# Editing a minibinder against an archaeal nucleotidyltransferase domain

The target is a nucleotidyltransferase domain-containing protein from Archaea, and the sequence used here may be just one domain of it. The site spans a stretch of beta sheet and the helices and loops around it, mixing hydrophobic and charged side chains.

Target sequence: MLKKYLKGRVKALRERPKLIKSILDSIVDTFGDHVTVIVFGGRGCAEKLYSSEPRDLDLLVITDLDEHSLTEKIIKIKPRTLPLDLIVVNVKSFNRRDPLTEKMLSKSIVVYDGLKIFGGS

Starting minibinder, 87 residues: SPEEIEVTIYVRLPPGTSYEEVKERAEEIAEEVLEEVLRENPNVKEIEINVYVYTGSGIYYFDFFFEIEDGDILTLLALILLKGYLQ

Computed backbone of the complex, before any changes:
């Protein structure tokens, strides 16, 4: 409860939808076919992806690059005022049938599928 | 600057730890760090707490960003202490 209250005191930005589009576009433009980018959690459906709510962006990036290096690069390009929950997983380790992964992705949207994991994008 | 504070924490958790458990642990750490920052820096206006969690199956990053307005510090400290008391 306290943690959500504290995040609720982060200044809401009228530009939040623009910030989200900007970081997603930047990741796709920078890493291209080396990443598959998935938004999950509260923004994990088409109606919420670019909305002003919720405050957080929950992002899963599957990659064939080094996970640590990719994580650092994404953090450097994110807007400081956009709360980001980021998961970076190597494609060799990604198992969509894992029960924990299935639960996490039950509400999600594939923004860009550069690794062609999900087909058709 | 003494008004803008950034803290970075690195944590390792066992393989098989669920996303929800990783997030809960990261939030616990962030709360502890926030309390310390607020107590030591009464004039702070921006706090960013970066938590990296490594599980062997991936890297989790959580960004806790707080913009502090005048008068909010006592309220935030009281909420942190109240939560700790009730646990």
């Amino acid at each position: 409860m306290l943690k959500k209250y504290l995040k609720g005191r982060v200044k809401a930005l009228r530009e939040r939808p623009k910030l989200i589009k900007s970081i997603l576009d930047s990741i796709v433009d920078t890493f291209g076919d080396h990443v598959t980018v998935i938004v999950f959690g509260g923004r994990g459906c088409a109606e919420k992806l670019y909305s002003s709510e919720p405050r957080d962006l929950d992002l899963l990036v599957i990659t064939d690059l080094d996970e640590h290096s990719l994580t650092e690069k994404i953090i450097k390009i994110k807007p400081r005022t956009l709360p980001l929950d980021l998961i970076v997983v190597n494609v060799k380790s990604f198992n969509r049938r894992d029960p924990l992964t299935e639960k996490m992705l039950s509400k999600s949207i594939v923004v860009y599928d550069g690794l062609k994991i999900f087909g058709g994008s | 600057s003494p008004e803008e504070i950034e803290v970075t924490i690195y944590v390792r958790l066992p393989p098989g730890t669920s996303y929800e458990e990783v997030k809960e642990r990261a939030e616990e750490i962030a709360e502890e760090v926030l309390e310390e920052v607020l107590r030591e820096n009464p004039n702070v206006k921006e706090i960013e707490i970066n938590v990296y969690v490594y599980t062997g199956s991936g890297i989790y990053y959580f960004d806790f960003f707080f913009e502090i307005e005048d008068g909010d510090i006592l309220t935030l400290l009281a909420l942190i202490l109240l939560k700790g008391y009730l646990q």

Nothing here is measured in a laboratory: the structures and all effects on binding are computed predictions. Each candidate is made from, and compared with, the best design so far, called the parent.

## D to E at position 72

Binder D72 sits in helix 2. What happens when it becomes the longer acid E?

Prediction: The edit is expected to reduce affinity. D72 forms a salt bridge with target R9, while the candidate cannot be placed reliably on the target. Since the charge is unchanged, side-chain length may matter here.

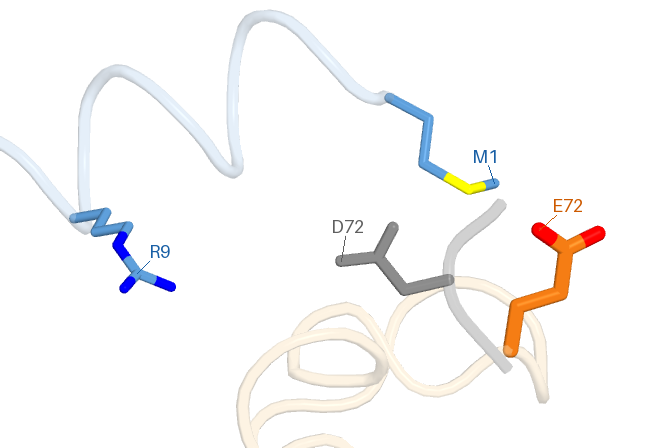
D to E at binder position 72, with the old side chain gray, the new one orange, and target M1 and R9 blue. Only one of the repeated predictions is pictured each time, with dashes for its possible hydrogen bonds; a bond that most other predictions lack is treated as absent in the text.

## I to L at position 59 and D to V at position 72

What if I59 in binder strand 3 becomes L while D72 becomes V?

Prediction: Binding is predicted to weaken. I59 rests against target E67 and H68, and its backbone hydrogen-bonds to that of target V88. The candidate's pose is uncertain. Valine cannot form the salt bridge to target R9, a plausible cost, but either edit could be responsible.

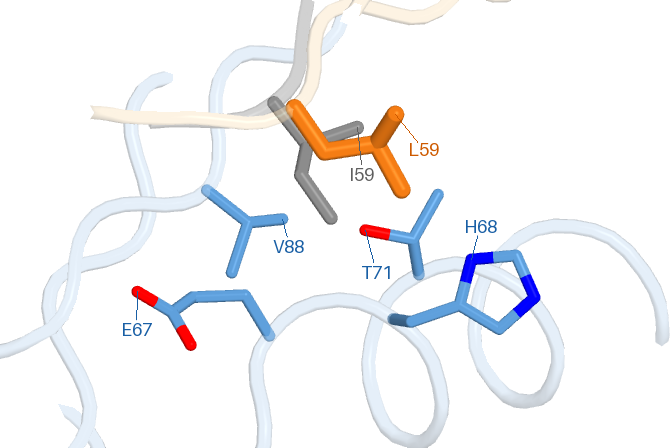
I to L at binder position 59, with target E67, H68, T71 and V88.

## E to Q at position 27

Does replacing E27 in binder helix 1 with neutral Q matter?

Prediction: Expected affinity is about the same, so the parent stays. E27 only grazes target K3, and Q27 has no lasting contact, suggesting that this charge contributes little. Binder F66 also loses contact with target L6.

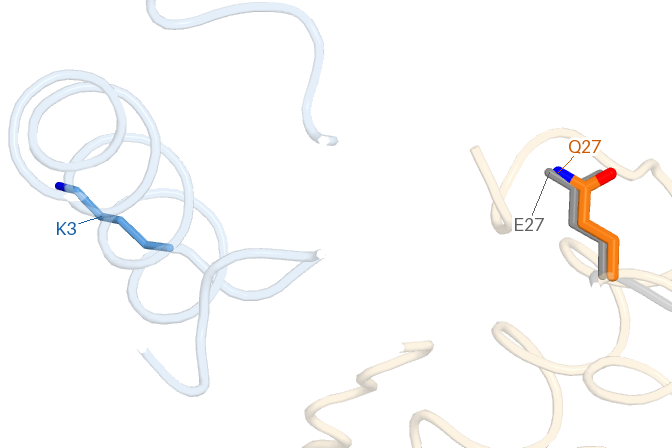
E to Q at binder position 27, with target K3.

## Y to H at position 61

How does the smaller ring of H fare in place of Y61 in binder strand 3?

Prediction: This edit is predicted to weaken binding. Y61 lies against target I75, K78, L84 and L86, and pairs with the L86 backbone. With histidine, no dependable pose emerges. Its more polar ring probably covers this largely hydrophobic patch less well.

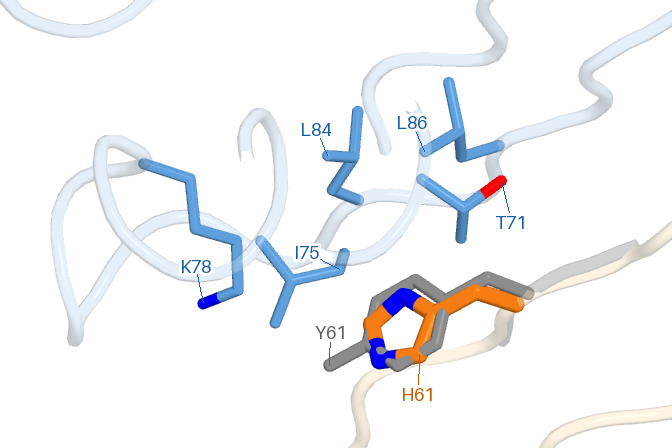
Y to H at binder position 61, with target T71, I75, K78, L84 and L86.

## E to D at position 31 and F to A at position 62

What follows from shortening both E31 in binder helix 1 to D and F62 in strand 3 to A?

Prediction: The pair is expected to reduce affinity. In the parent, E31 touches target K3 and F62 touches target D85. Shorter side chains may miss these partners, but the candidate's placement is unclear and neither edit is tested alone.

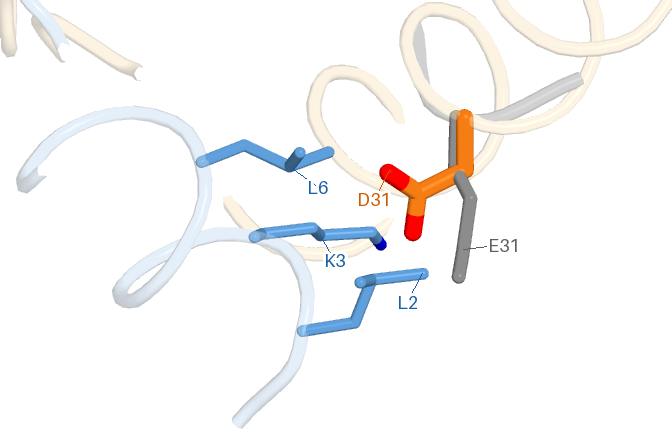
E to D at binder position 31, overlaid on the parent's pose, with target L2, K3 and L6.

## F to Y at position 62

Suppose binder F62 instead gains a hydroxyl, becoming Y. What changes?

Prediction: Modelled binding holds about level, and the edit is not kept. Either ring lies against target D85. Elsewhere, binder K23 gains a salt bridge to target D58, while binder S18 and Y61 lose contact with target L100 and K78, respectively.

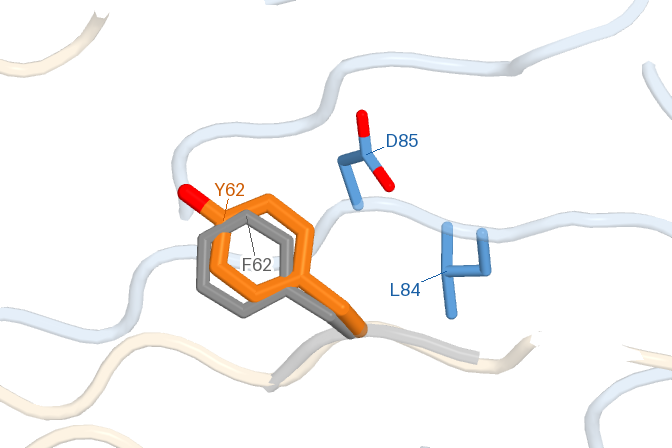
F to Y at binder position 62, with target L84 and D85.

## E to N at position 48

What does the shorter, neutral N do in place of E48 in binder strand 2?

Prediction: The edit is predicted to strengthen binding and is carried forward. E48 forms a salt bridge with target K78, whereas N48 has no persistent target partner. Meanwhile, binder K23 gains a salt bridge to target D58, and binder D63 meets target P83. Because D63 already pairs with K78, the acid at 48 may be redundant.

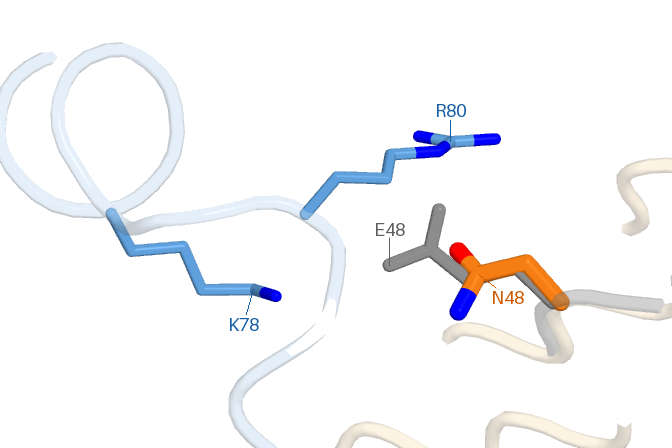
E to N at binder position 48, with target K78 and R80.

## D to N at position 63

What if D63 in binder strand 3 also becomes N?

Prediction: Predicted binding is stronger, making this candidate the parent. The salt bridge to target K78 becomes a hydrogen bond, and the backbone bond to target L84 survives, although packing against P83 and L84 goes. Binder F65 gains contact with target R80, and binder Y54 loses its hydrogen bond to target H68. A neutral polar partner seems sufficient for K78, though the contacts do not fully explain the gain.

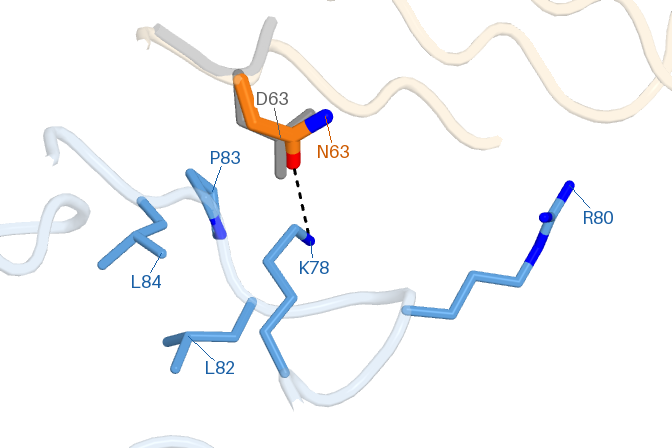
D to N at binder position 63, with target K78, R80, P83 and L84.

## G to I at position 16

How does the design respond when G16, in a binder loop, becomes the bulky I?

Prediction: Affinity is expected to fall. Both residues merely brush target L100, so the contacts offer no explanation. The loop may need a backbone shape that glycine adopts more easily.

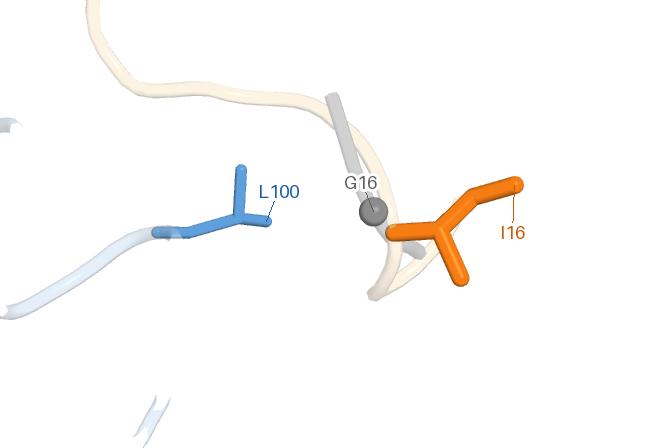
G to I at binder position 16, with target L100.

## I to E at position 59

What happens when the acid E replaces binder I59?

Prediction: Predicted binding is much weaker. E59 touches and hydrogen-bonds to target H68, but loses the contact with target E67 and the backbone bond to target V88. Repulsion from E67 may loosen this end of the strand pairing.

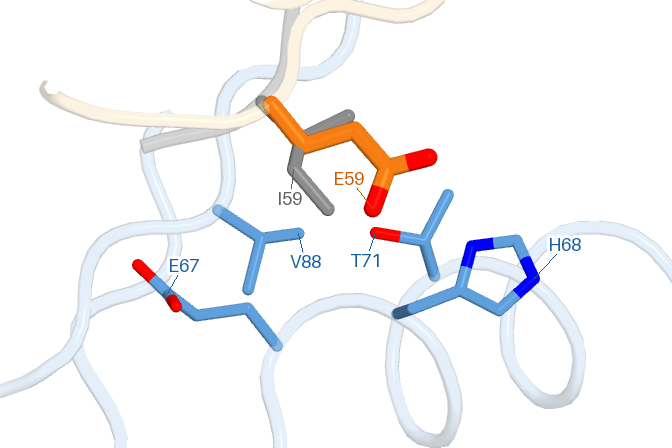
I to E at binder position 59, with target E67, H68, T71 and V88.

## F to W at position 66

Does enlarging F66 in binder strand 3 to W make a difference?

Prediction: Expected affinity is essentially unchanged, and the parent stays. F66 has no stable target contact in this parent, while W66 reaches target L6. Binder L34 and L76 also meet L6, and binder E35 meets target L2. Added contacts need not mean stronger predicted binding.

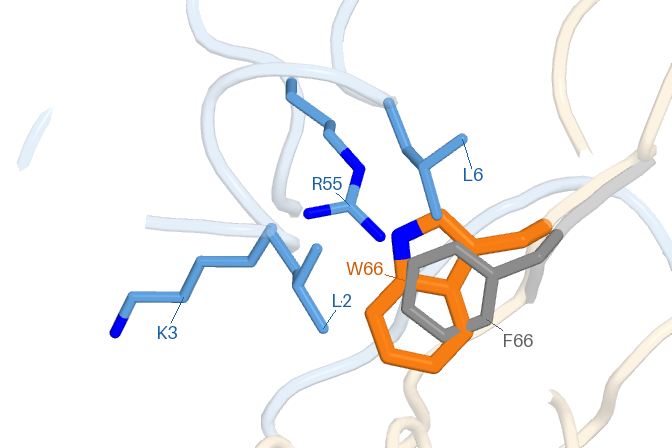
F to W at binder position 66, with target L2, K3, L6 and R55.

## F to V at position 64 and E to D at position 69

What if F64 in binder strand 3 becomes V, and E69 in the following loop becomes D?

Prediction: Together they are predicted to weaken binding greatly. Neither F64 nor V64 holds a target contact, and D69 only skims target R9, which E69 does not steadily reach. Binder Y19 loses target M104, although binder L34 and E35 gain contacts and binder E67 forms a salt bridge with target K11. These shifts neither explain so large a drop nor single out either edit.

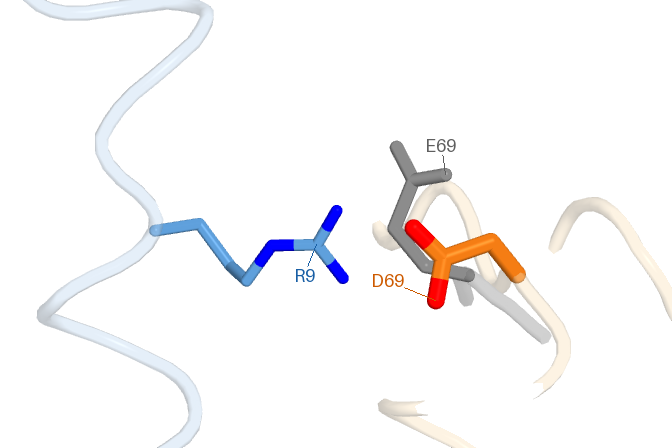
E to D at binder position 69, with target R9.

## I to T at position 59

How does T, similarly branched but smaller and polar, compare with binder I59?

Prediction: It is expected to reduce affinity sharply. The backbone bond to target V88 remains, but packing against target E67 and H68 disappears, and binder Y19 loses target M104. Together with the glutamate result, this suggests that position 59 needs hydrophobic bulk as well as backbone pairing.

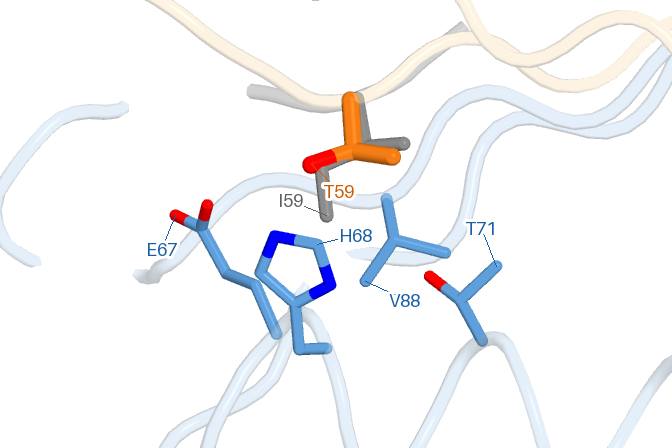
I to T at binder position 59, with target E67, H68, T71 and V88.

## N to I at position 63 and E to H at position 67

What comes of changing N63 to I and E67 to H, both in binder strand 3?

Prediction: Binding is predicted to be far weaker. N63 hydrogen-bonds to target K78, while binder E67 has no regular target partner. The candidate's position on the target is unresolved. Isoleucine's side chain cannot make that hydrogen bond, which may contribute, but the histidine could matter too.

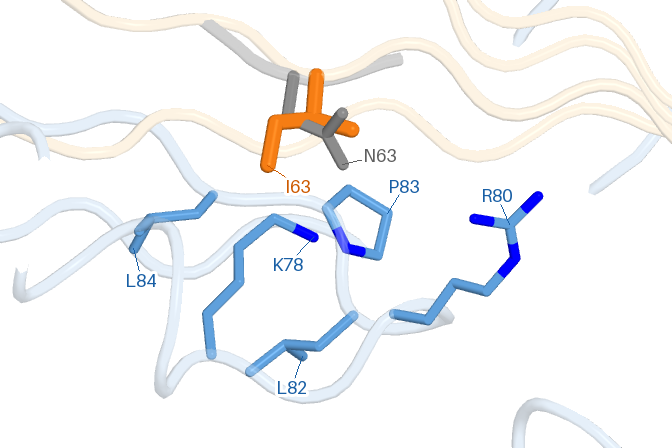
N to I at binder position 63, overlaid on the parent's pose, with target K78, R80, P83 and L84.

## F to A at position 66

What happens if binder F66 is trimmed to A?

Prediction: Expected affinity drops steeply. Although F66 makes no consistent target contact in the parent, removing its ring leaves no trustworthy pose. Since tryptophan is tolerated, a large side chain may support the binder's fold or the shape of its binding face.

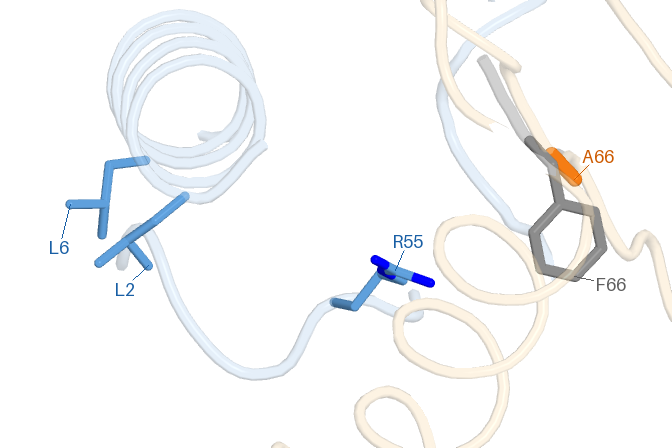
F to A at binder position 66, with target L2, L6 and R55.

## F to D at position 64

And if binder F64 trades its ring for the small acid D?

Prediction: The edit is expected to enhance affinity and joins the parent. Where F64 has no steady partner, D64 forms salt bridges with target K3 and R55, apparently outweighing the like charge of nearby target D56. Valine offers no such pairing. Binder E31 also gains a hydrogen bond to the target L2 backbone, and binder F66 and I68 meet target K3 and L6, respectively.

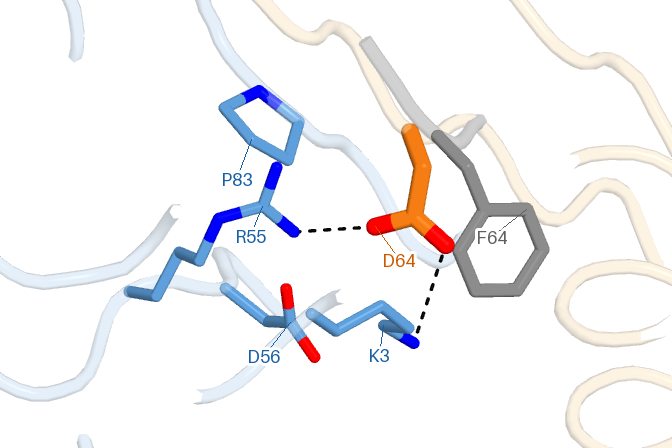
F to D at binder position 64, with target K3, R55, D56 and P83.

## S to W at position 18 and Y to V at position 52

What results when S18 in a binder loop grows to W while Y52 in strand 2 shrinks to V?

Prediction: The pair is predicted to strengthen binding, and both edits are kept. W18 lies against target L100, as serine does, perhaps covering it better. V52 gives up tyrosine's hydrogen bond to target E72 and its contact with target I75. Binder Y54, I59 and Y61 gain packing against target H68, T71 and K78, respectively, while binder K23 loses its salt bridge to target D58. The smaller valine may let its neighbours settle closer, but neither edit can be credited alone.

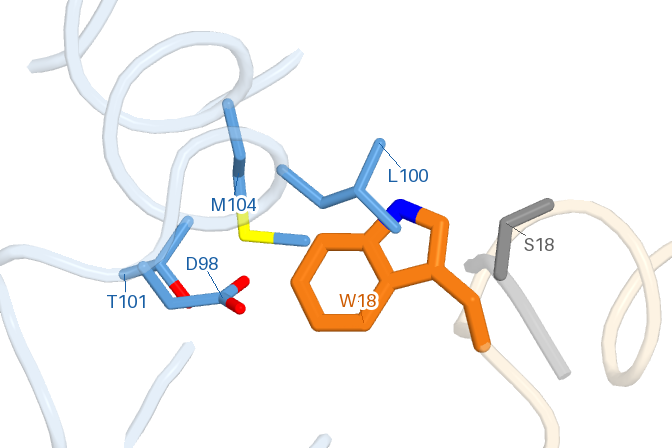
S to W at binder position 18, with target D98, L100, T101 and M104.

## The resulting design

This last candidate is the best overall, with a confidently modelled interface and far stronger predicted binding than the start. It carries S to W at position 18, E to N at 48, Y to V at 52, D to N at 63 and F to D at 64.

Final sequence: SPEEIEVTIYVRLPPGTWYEEVKERAEEIAEEVLEEVLRENPNVKEININVVVYTGSGIYYFNDFFEIEDGDILTLLALILLKGYLQ

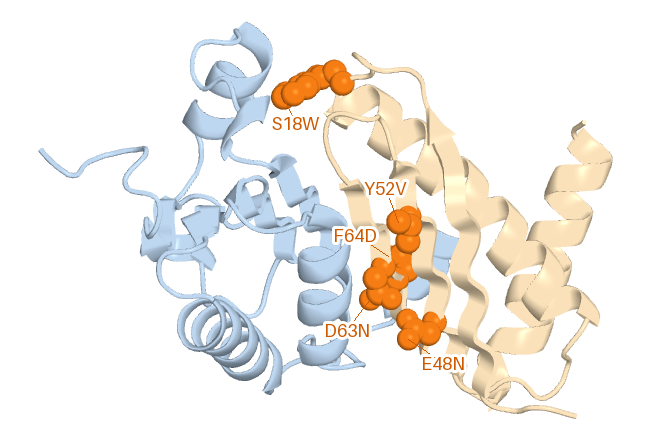
The final complex, with the target pale blue, the binder pale orange and side chains that differ from the start as orange spheres.

## What this target wants from a binder

The predictions favor a strand whose backbone at binder positions 59, 61 and 63 pairs with target V88, L86 and L84. Along it, they prefer hydrophobic isoleucine at 59, tyrosine at 61, a neutral amide at 63 facing target K78, and a large aromatic at 66. Either F or Y serves at 62. A short acid suits 64, pairing with target K3, K7 and R55 in the final model.

Around that strand, they favor aspartate at binder position 72 for target R9, asparagine at 48, glycine at 16, and W18 together with V52. Binder Y19 covers target F40, I87 and M104, and binder L34, L76, L79 and I80 cover target L2, Y5 and L6, though no edit tests these residues.

The predictions argue against polar replacements at 59, histidine at 61, alanine at 66 and a longer acid at 72. They also suggest judging each salt bridge by its location: adding an acid near target K3 and R55 is favored, yet so is removing the acids beside target K78.